# Editing an antibody against an Mrr-like N-terminal domain

The target is a restriction system Mrr-like N-terminal domain-containing protein from candidate-phyla bacteria.

Target sequence: MQKNSTKIANFSVNDLILFCIHSIVLNSEQCSFERLVKECFTLFPDTLKFSRYPIWPDSRKLDRPLRALRSEKLIIGDSKNYFILTKTGEEKALEVAKSLRQGKLL

Starting antibody Fv, with heavy (HC) and light (LC) chains each numbered sequentially: VH: EVQLVQSGAEVKKPGESLKISCKGSGYDFEFSATSWVRQMPGKGLEWMGFIVPFLSTINYAPSFQGQVTISADKSISTAYLQWSSLKASDTAMYYCARKSLYGGSNAFASWGQGTLVTVSS VL: DIQMTQSPSSLSASVGDRVTITCRASQSIILFLAWYQQKPGKAPKLLIYAASSLESGVPSRFSGSGSGTDFTLTISSLQPEDFATYYCQQGFNTPSTFGQGTKVEIK

Computed backbone of the complex, before any changes:
């Protein structure tokens, strides 16, 4: 998503990860850690790619964002099970979605 | 205020086509999942499938795959349920519902008022 | 498909009674369970989500419990407006599925 790299810089990585969780659960899928890595790399590859091997996702880059999202009470769950949106998390994810659409990044 | 408003009741004959609608307001329709739920007379609730407009995904329950078509027009925030050839066994109340994602239950907090479809000779 | 079995299918109760309805899933659904109330001619109304969380605007006499495969809806003191049919619903796997319903009637 070449033209998205400049506009994506206006969103926190935490917001983009939250949107990915929202996208997965909207499709009635369980948001496992592995499914989240796939979604985030598909939609926002610059957030997860290895610098030297950009066709490969660096899943470690999710650790701090996921801790932050849990600390802010936007999600619950863990990487051994599933991530679930809270009510505040769903509201925030919809705000992010609207902003991404207005910026034509979707 | 979240609202889902469905098209009015229909009386049809077997073999006729039908398209019923569900217009959402008070929320972002494009980034929401809209489900259809059937309730046959005197029976329980049956989930038929859903559409998520921004994902361009449509998912059907196996028993409804190939029996109905779910679609949406995001420019007017409207989901559709459509039959190409109605059967008498399609007589039922049809609800649309918006999926709520919070809490992980994938519950339906918002419902349309229902569209009664009667198919009889 | 995950089958949801409610018990009982119907019950008769008086105002003030404690009412308990159970729902069993054919496989674990963790906490992906909701309860609905439906009155004749009306759309279902969400009461409980995530097995035990009370939906906004729902009276505190309604409560949900359980996890995994066994779930319970409790009405602590039945009111006249609570005579309705109740459904459980799993949102864990597609297709989402409902229990067959429990009709609560005036005794």
């Amino acid at each position: 998503m070449q033209k998205n790299s400049t506009k994506i810089a206006n969103f926190s990585v935490n917001d983009l990860i939250l949107f990915c969780i929202h996208s997965i659960v909207l499709n009635s899928e369980q948001c496992s850690f592995e499914r989240l890595v796939k979604e985030c790399f598909t939609l926002f590859p610059d957030t997860l790619k290895f610098s030297r091997y950009p066709i490969w996702p660096d899943s470690r880059k999710l650790d701090r964002p996921l801790r932050a999202l849990r600390s802010e009470k936007l999600i619950i769950g863990d990487s051994k099970n599933y991530f679930i949106l809270t009510k505040t998390g769903e509201e925030k994810a919809l705000e992010v979605a609207k902003s991404l659409r207005q910026g034509k990044l979707l | 205020e979240v609202q889902l408003v469905q098209s009015g009741a229909e009386v049809k004959k077997p073999g006729e086509s039908l398209k019923i609608s569900c217009k959402g307001s008070g929320y972002d329709f494009e980034f929401s999942a809209t489900s259809w739920v059937r309730q046959m007379p005197g029976k329980g609730l049956e989930w038929m499938g859903f559409i998520v407009p921004f994902l361009s995904t449509i998912n059907y329950a196996p028993s409804f795959q190939g029996q109905v078509t779910i679609s949406a027009d995001k420019s007017i925030s409207t989901a559709y349920l459509q039959w190409s050839s109605l059967k008498a066994s399609d007589t039922a109340m049809y609800y649309c519902a918006r999926k709520s994602l919070y809490g992980g239950s994938n519950a339906f907090a918002s419902w349309g008022q229902g569209t009664l479809v009667t198919v009889s000779s | 498909d995950i089958q949801m079995t409610q018990s009982p299918s119907s019950l008769s109760a008086s105002v003030g009674d404690r009412v308990t309805i159970t729902c069993r899933a054919s496989q674990s659904i963790i906490l992906f369970l909701a309860w609905y109330q439906q009155k004749p001619g009306k759309a279902p109304k969400l009461l409980i989500y995530a097995a035990s969380s009370l939906e906004s605007g729902v009276p505190s006499r309604f409560s949900g419990s359980g996890s995994g495969t066994d779930f319970t809806l409790t009405i602590s003191s039945l009111q006249p407006e609570d005579f309705a049919t109740y459904y459980c619903q799993q949102g864990f796997n597609t297709p989402s599925t409902f229990g067959q319903g429990t009709k609560v009637e005036i005794k």

All structures and binding effects here are computer predictions, not measurements.

## The heavy-chain loops and the target's helices

Q: HC Y102 rests on target T86 and K87, HC G103 hydrogen-bonds backbone to backbone with L85, HC V52 contacts L26, and HC D28 grazes K98. What does HC D28W + HC V52E + HC Y102K + HC G103L do?

A: Predicted affinity decreases sharply, and the model cannot place the antibody reliably. Charge beside the target's hydrophobic L26 and bulk at a close backbone contact are both plausible causes.

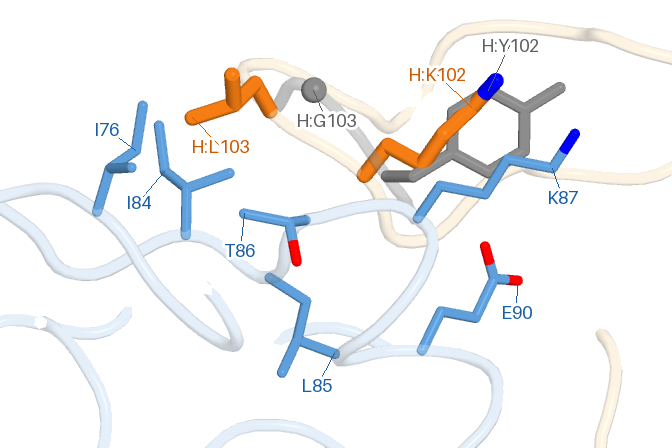
HC Y102K + HC G103L near target L85, T86, K87 and E90, with old side chains gray, new ones orange and the target blue. Here and below, any dashes link polar atoms that lie close in one sampled model; the text goes by what most predictions agree on, which may be fewer bonds.

Q: HC S32 and HC S100 lightly touch target L26 and E90 respectively, while LC F32 lies against I84. How does HC S32R + HC S100T + LC F32E fare?

A: Predicted affinity decreases. HC R32 forms a salt bridge with target E90 and HC T100 changes little, but LC E32 only skims I84. Lost aromatic packing may outweigh the new charge pair.

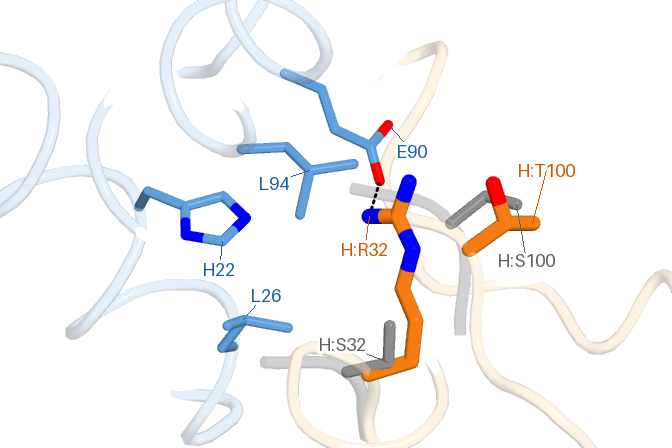
HC S32R + HC S100T near target H22, L26 and E90.

Q: HC F31 contacts target A97, R101 and L106, HC V52 meets L26, and LC N93 hydrogen-bonds to Q30. What follows from HC F31Y + HC V52E + LC N93G?

A: There is a large decrease in predicted affinity. HC Y31 shifts to target L94, A97 and K98, and LC G93 loses the hydrogen bond. HC E52 stays against L26, where shielding a carboxylate from water is probably costly.

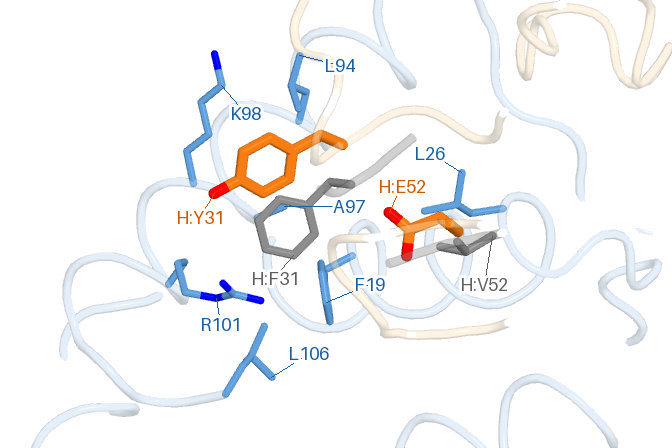
HC F31Y + HC V52E among target L26, A97, K98 and R101.

Q: HC F54 covers target F19 and L26, while HC D28 brushes K98, HC A33 brushes L26, and HC G104 sits near I84 and L85. What about HC D28Q + HC A33L + HC F54N + HC G104F?

A: Predicted affinity decreases steeply, with no dependable binding arrangement. Losing a ring from the hydrophobic patch may hurt, as may enlarging two small residues.

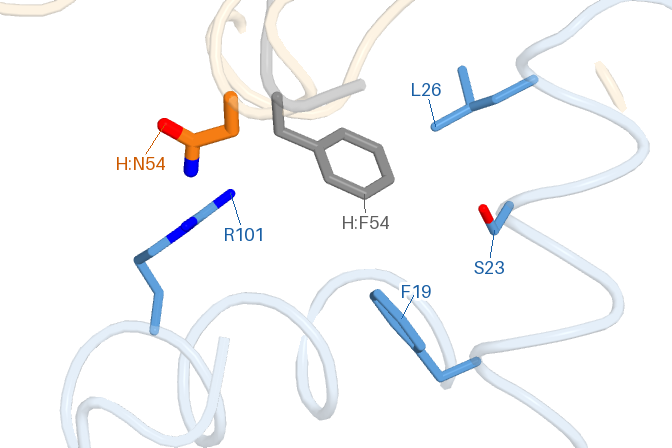
HC F54N beside target F19 and L26.

## The rim of the interface

Q: HC S100 just reaches target E90, and LC I30 leans on Y82. What is the effect of HC S100H + LC I30S?

A: Predicted affinity increases, and this variant becomes the parent. Neither new residue holds a steady contact. Elsewhere, HC D28 gains a salt bridge to target K98 and HC F31 reaches L94, while HC Y102 loses its backbone hydrogen bond to E90. The benefit may be indirect, although both gains also appeared in the unfavorable variant containing HC S32R.

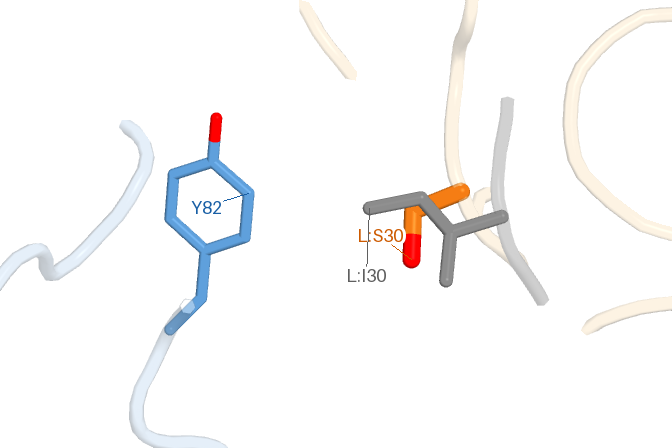
LC I30S next to target Y82.

Q: HC D28 now pairs with target K98, HC F31 spans L94, A97, K98 and R101, and LC F92 contacts Q30 and Y82. How does HC D28E + HC F31V + LC F92M compare?

A: It decreases predicted affinity. HC E28 keeps the salt bridge, but HC V31 reaches only target A97, and LC M92 is left with a backbone hydrogen bond to Q30. The two rings probably cover surface that their replacements cannot.

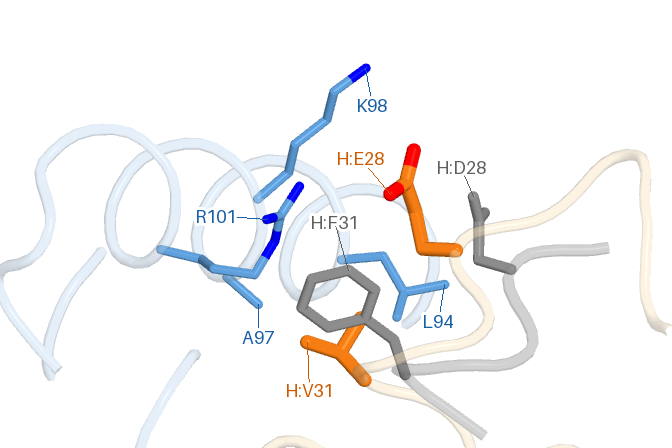
HC F31V + HC D28E along target L94, A97, K98 and R101.

Q: HC A33 grazes target L26, while HC P53 and LC L31 make no lasting contact. What comes of HC A33P + HC P53V + LC L31K?

A: Predicted affinity increases, so all three edits are carried forward. HC P33 nestles against target L26, and the other two remain out of contact. Proline may fill a small gap and stiffen its loop, though its contribution is not isolated.

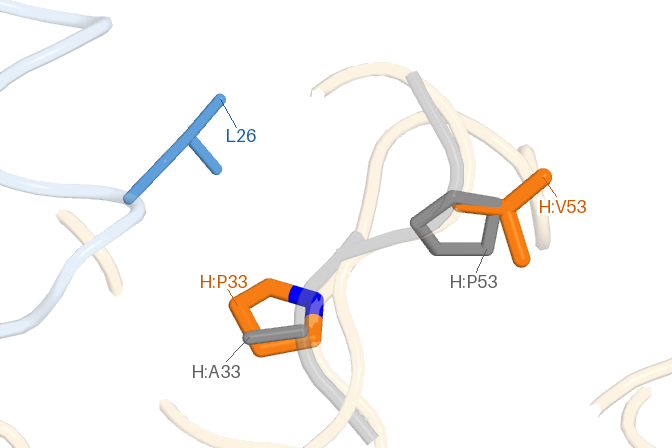
HC A33P + HC P53V near target L26.

## Around target L26 and the neighboring loops

Q: HC F31 lies along the target helix bearing A97, HC F50 covers N27 and S28, HC L101 contacts V25, L26 and E90, and LC F92 meets Q30 and Y82. What happens with HC F31Q + HC F50S + HC L101H + LC F92N?

A: Predicted affinity decreases greatly, and no reliable complex emerges. Making four hydrophobic side chains polar at once likely removes too much packing.

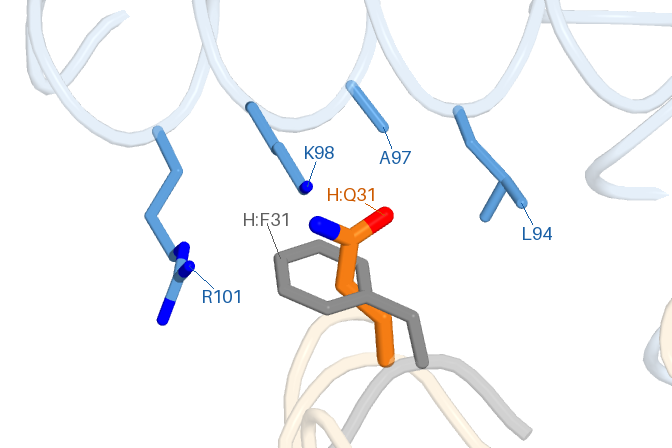
HC F31Q facing target L94, A97, K98 and R101.

Q: HC L55 rests on target L26, and HC N106 skims V25 and S28. Where does HC L55I + HC N106K lead?

A: To a decrease in predicted affinity. HC I55 contacts target L26 and N27, while HC K106 lies on S28 and hydrogen-bonds to the E29 backbone. However, HC T57 loses its hydrogen bond to N27 and HC Y102 leaves L85. The new shapes may displace useful neighbors.

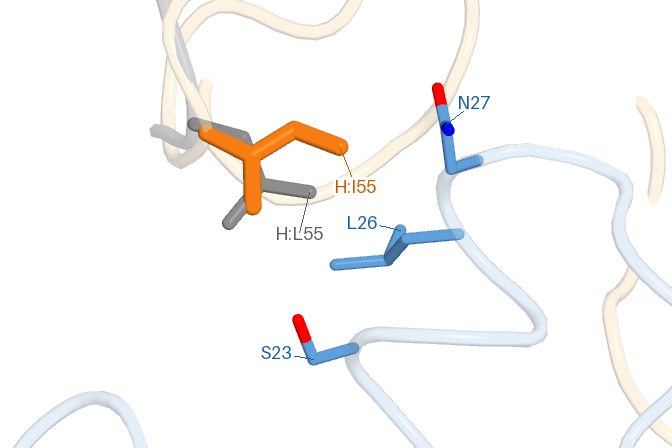
HC L55I beside target S23, L26 and N27.

Q: HC T57 hydrogen-bonds to target N27, and HC Y102 stretches over L85, T86, K87 and E90. How does HC T57V + HC Y102R turn out?

A: The decrease in predicted affinity is large. Valine resembles threonine but lacks its hydroxyl, and HC V57 hardly reaches target N27. HC R102 retains only K87, whose like charge may repel it. HC V52 also slips off L26.

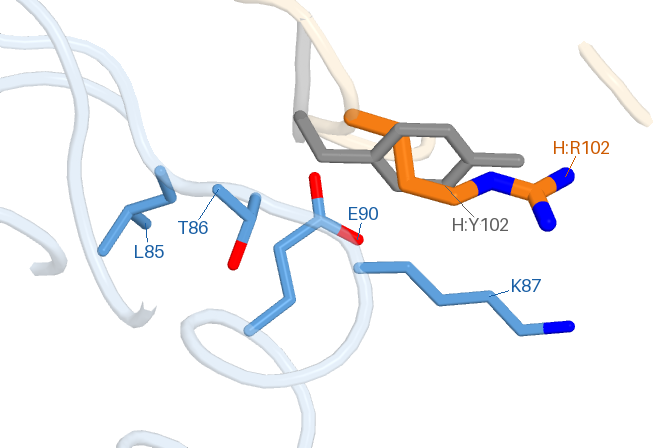
HC Y102R near target L85, T86, K87 and E90.

Q: HC K99 hydrogen-bonds to target S28, and LC G91 lightly touches Q30. What does HC K99S + LC G91L bring?

A: Predicted affinity is essentially unchanged, and the parent stays. HC S99 loses contact, while the LC L91 backbone hydrogen-bonds to target Q30. HC L101 gains H22 and a backbone bond to E90, as HC Y102 gives up some packing. These changes may cancel.

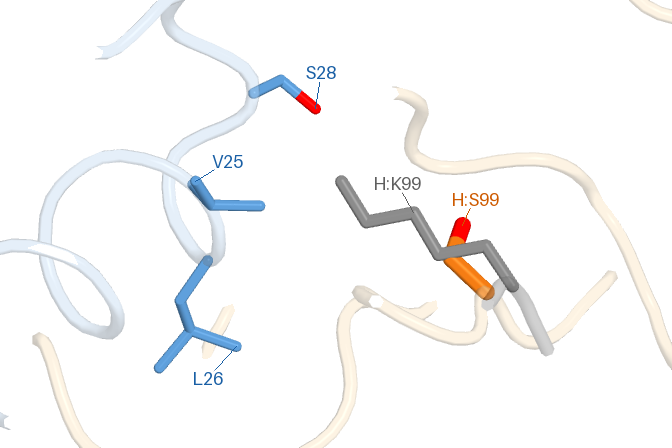
HC K99S near target V25, L26 and S28.

Q: HC E30 forms a salt bridge with target R101, and HC L55 sits on L26. What is the result of HC E30D + HC L55F?

A: Predicted affinity decreases substantially. HC D30 keeps the salt bridge, and HC F55 contacts target F19, S23 and L26, so the contacts offer no clear explanation. The ring may fit poorly despite touching more.

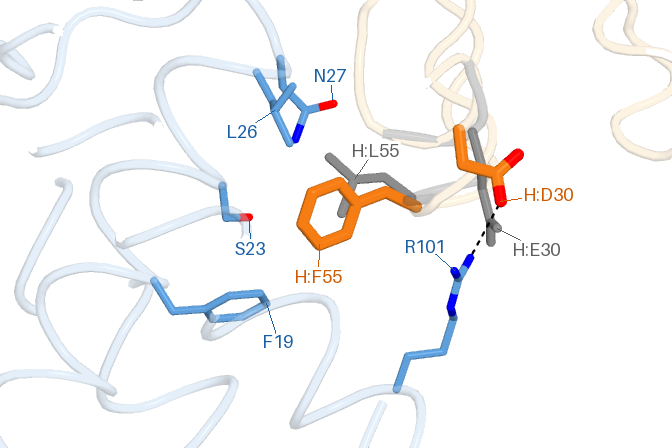
HC L55F + HC E30D near target F19, S23, L26 and R101.

Q: HC K99 bonds to target S28, HC N106 brushes V25 and S28, LC N93 now only brushes Q30, and HC F108 has no steady contact. What about HC K99S + HC N106G + HC F108L + LC N93T?

A: Predicted affinity increases, giving a new parent. None of the new residues contacts the target steadily. HC L101 gains target H22 and a backbone bond to E90, HC L55 gains N27, and HC Y102 and HC F54 lose some packing. Smaller side chains may let the third heavy-chain loop settle better. Similar shifts accompanied HC K99S before without a net benefit, so they are not the whole explanation.

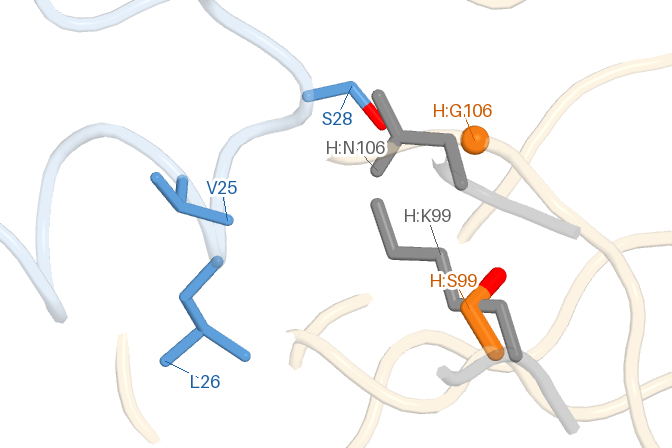
HC K99S + HC N106G near target V25, L26 and S28.

Q: HC L55 contacts target L26 and N27, and HC G103 pairs with the L85 backbone. How does HC L55F + HC G103N do?

A: Predicted affinity decreases sharply. HC F55 adds target S23 and HC N103 keeps the backbone bond, but HC L101 loses H22. Both variants containing HC L55F fare badly, which suggests crowding, although replacing a flexible glycine could also strain the loop.

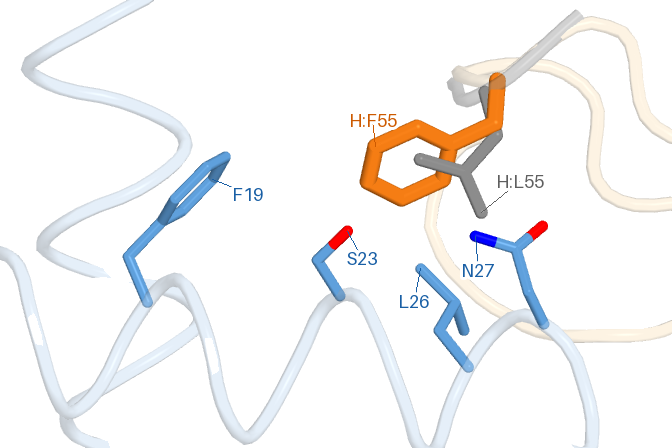
HC L55F against target S23, L26 and N27.

## Across both antibody chains

Q: HC V52 meets target L26, HC Y102 rests on T86 and K87, HC G104 skirts V25, Q30 and I84, and LC F32 covers Q30, Y82 and I84. What follows from HC V52H + HC Y102N + HC G104W + LC F32V?

A: A large decrease in predicted affinity follows, and the antibody's placement becomes uncertain. Two contacting rings are lost, and tryptophan may not fit where glycine sat.

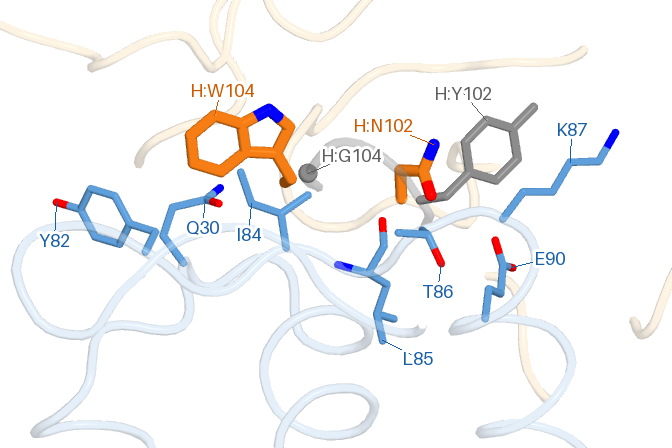
HC Y102N + HC G104W, laid onto the parent's pose, near target Q30, I84, T86 and K87.

Q: HC P33 touches target L26, HC F50 covers N27 and S28, and HC L55 contacts L26 and N27. What does HC P33L + HC F50Y + HC L55M do?

A: Predicted affinity decreases steeply, and the antibody shifts position. HC L33 grazes target T42 and L43, HC Y50 grazes T42, and HC M55 contacts I8 and F44, with a backbone hydrogen bond to N4. The original site may be too snug for these longer side chains.

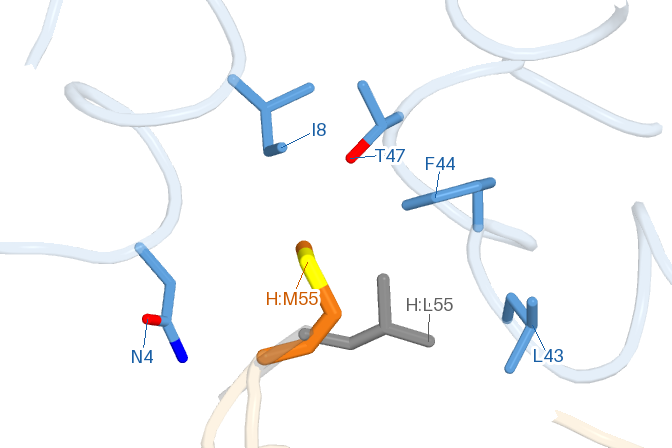
HC L55M, with the parent laid onto the new pose, near target N4, I8 and F44.

Q: HC R98 just reaches target E90, and LC F32 lies across Q30, Y82 and I84. How does HC R98E + LC F32Y fare?

A: Predicted affinity decreases. HC E98 makes no steady contact, LC Y32 keeps only target Q30, and LC G91 loses a backbone hydrogen bond to that residue. The added hydroxyl may displace the ring, and reversing a charge near the acidic E90 may also cost.

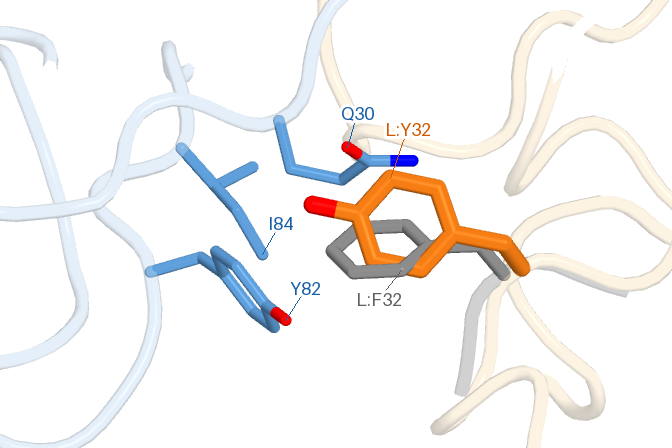
LC F32Y beside target Q30, Y82 and I84.

## What this target wants

The best design carries HC A33P + HC P53V + HC K99S + HC S100H + HC N106G + HC F108L + LC I30S + LC L31K + LC N93T. Its modelled interface is confident, and its predicted affinity is far above that of the starting antibody.

Final sequence: VH: EVQLVQSGAEVKKPGESLKISCKGSGYDFEFSPTSWVRQMPGKGLEWMGFIVVFLSTINYAPSFQGQVTISADKSISTAYLQWSSLKASDTAMYYCARSHLYGGSGALASWGQGTLVTVSS VL: DIQMTQSPSSLSASVGDRVTITCRASQSISKFLAWYQQKPGKAPKLLIYAASSLESGVPSRFSGSGSGTDFTLTISSLQPEDFATYYCQQGFTTPSTFGQGTKVEIK

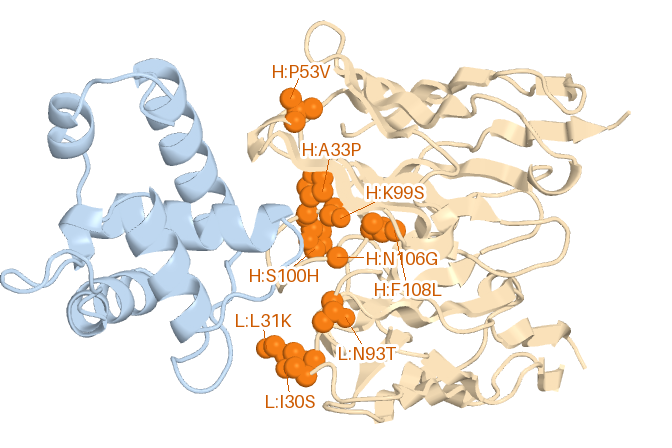
The final complex, with the target pale blue, the antibody pale orange and side chains that differ from the start as orange spheres.

Every variant combines edits, so preferences at single positions are inferences. The predictions favor a close hydrophobic fit around target L26, supplied by HC P33, V52, F54, L55 and L101. They favor phenylalanine at HC 31 against the target's L94–R101 helix, at HC 50 over N27 and S28, and at LC 32 and 92 by Q30 and Y82, with tyrosine at HC 102 on T86 and K87.

The favored polar contacts are acidic HC D28 and E30 facing target K98 and R101, the HC T57 hydroxyl bonding to N27, and the backbone of HC 101–103 bonding to E90 and L85. Gains come from edits around this core, mostly at positions with little direct contact.

The predictions argue against charged or polar side chains at HC 52, positive charge at HC 102, replacing leucine at HC 55 or the glycines at HC 103 and 104, and giving up the contacting aromatic rings.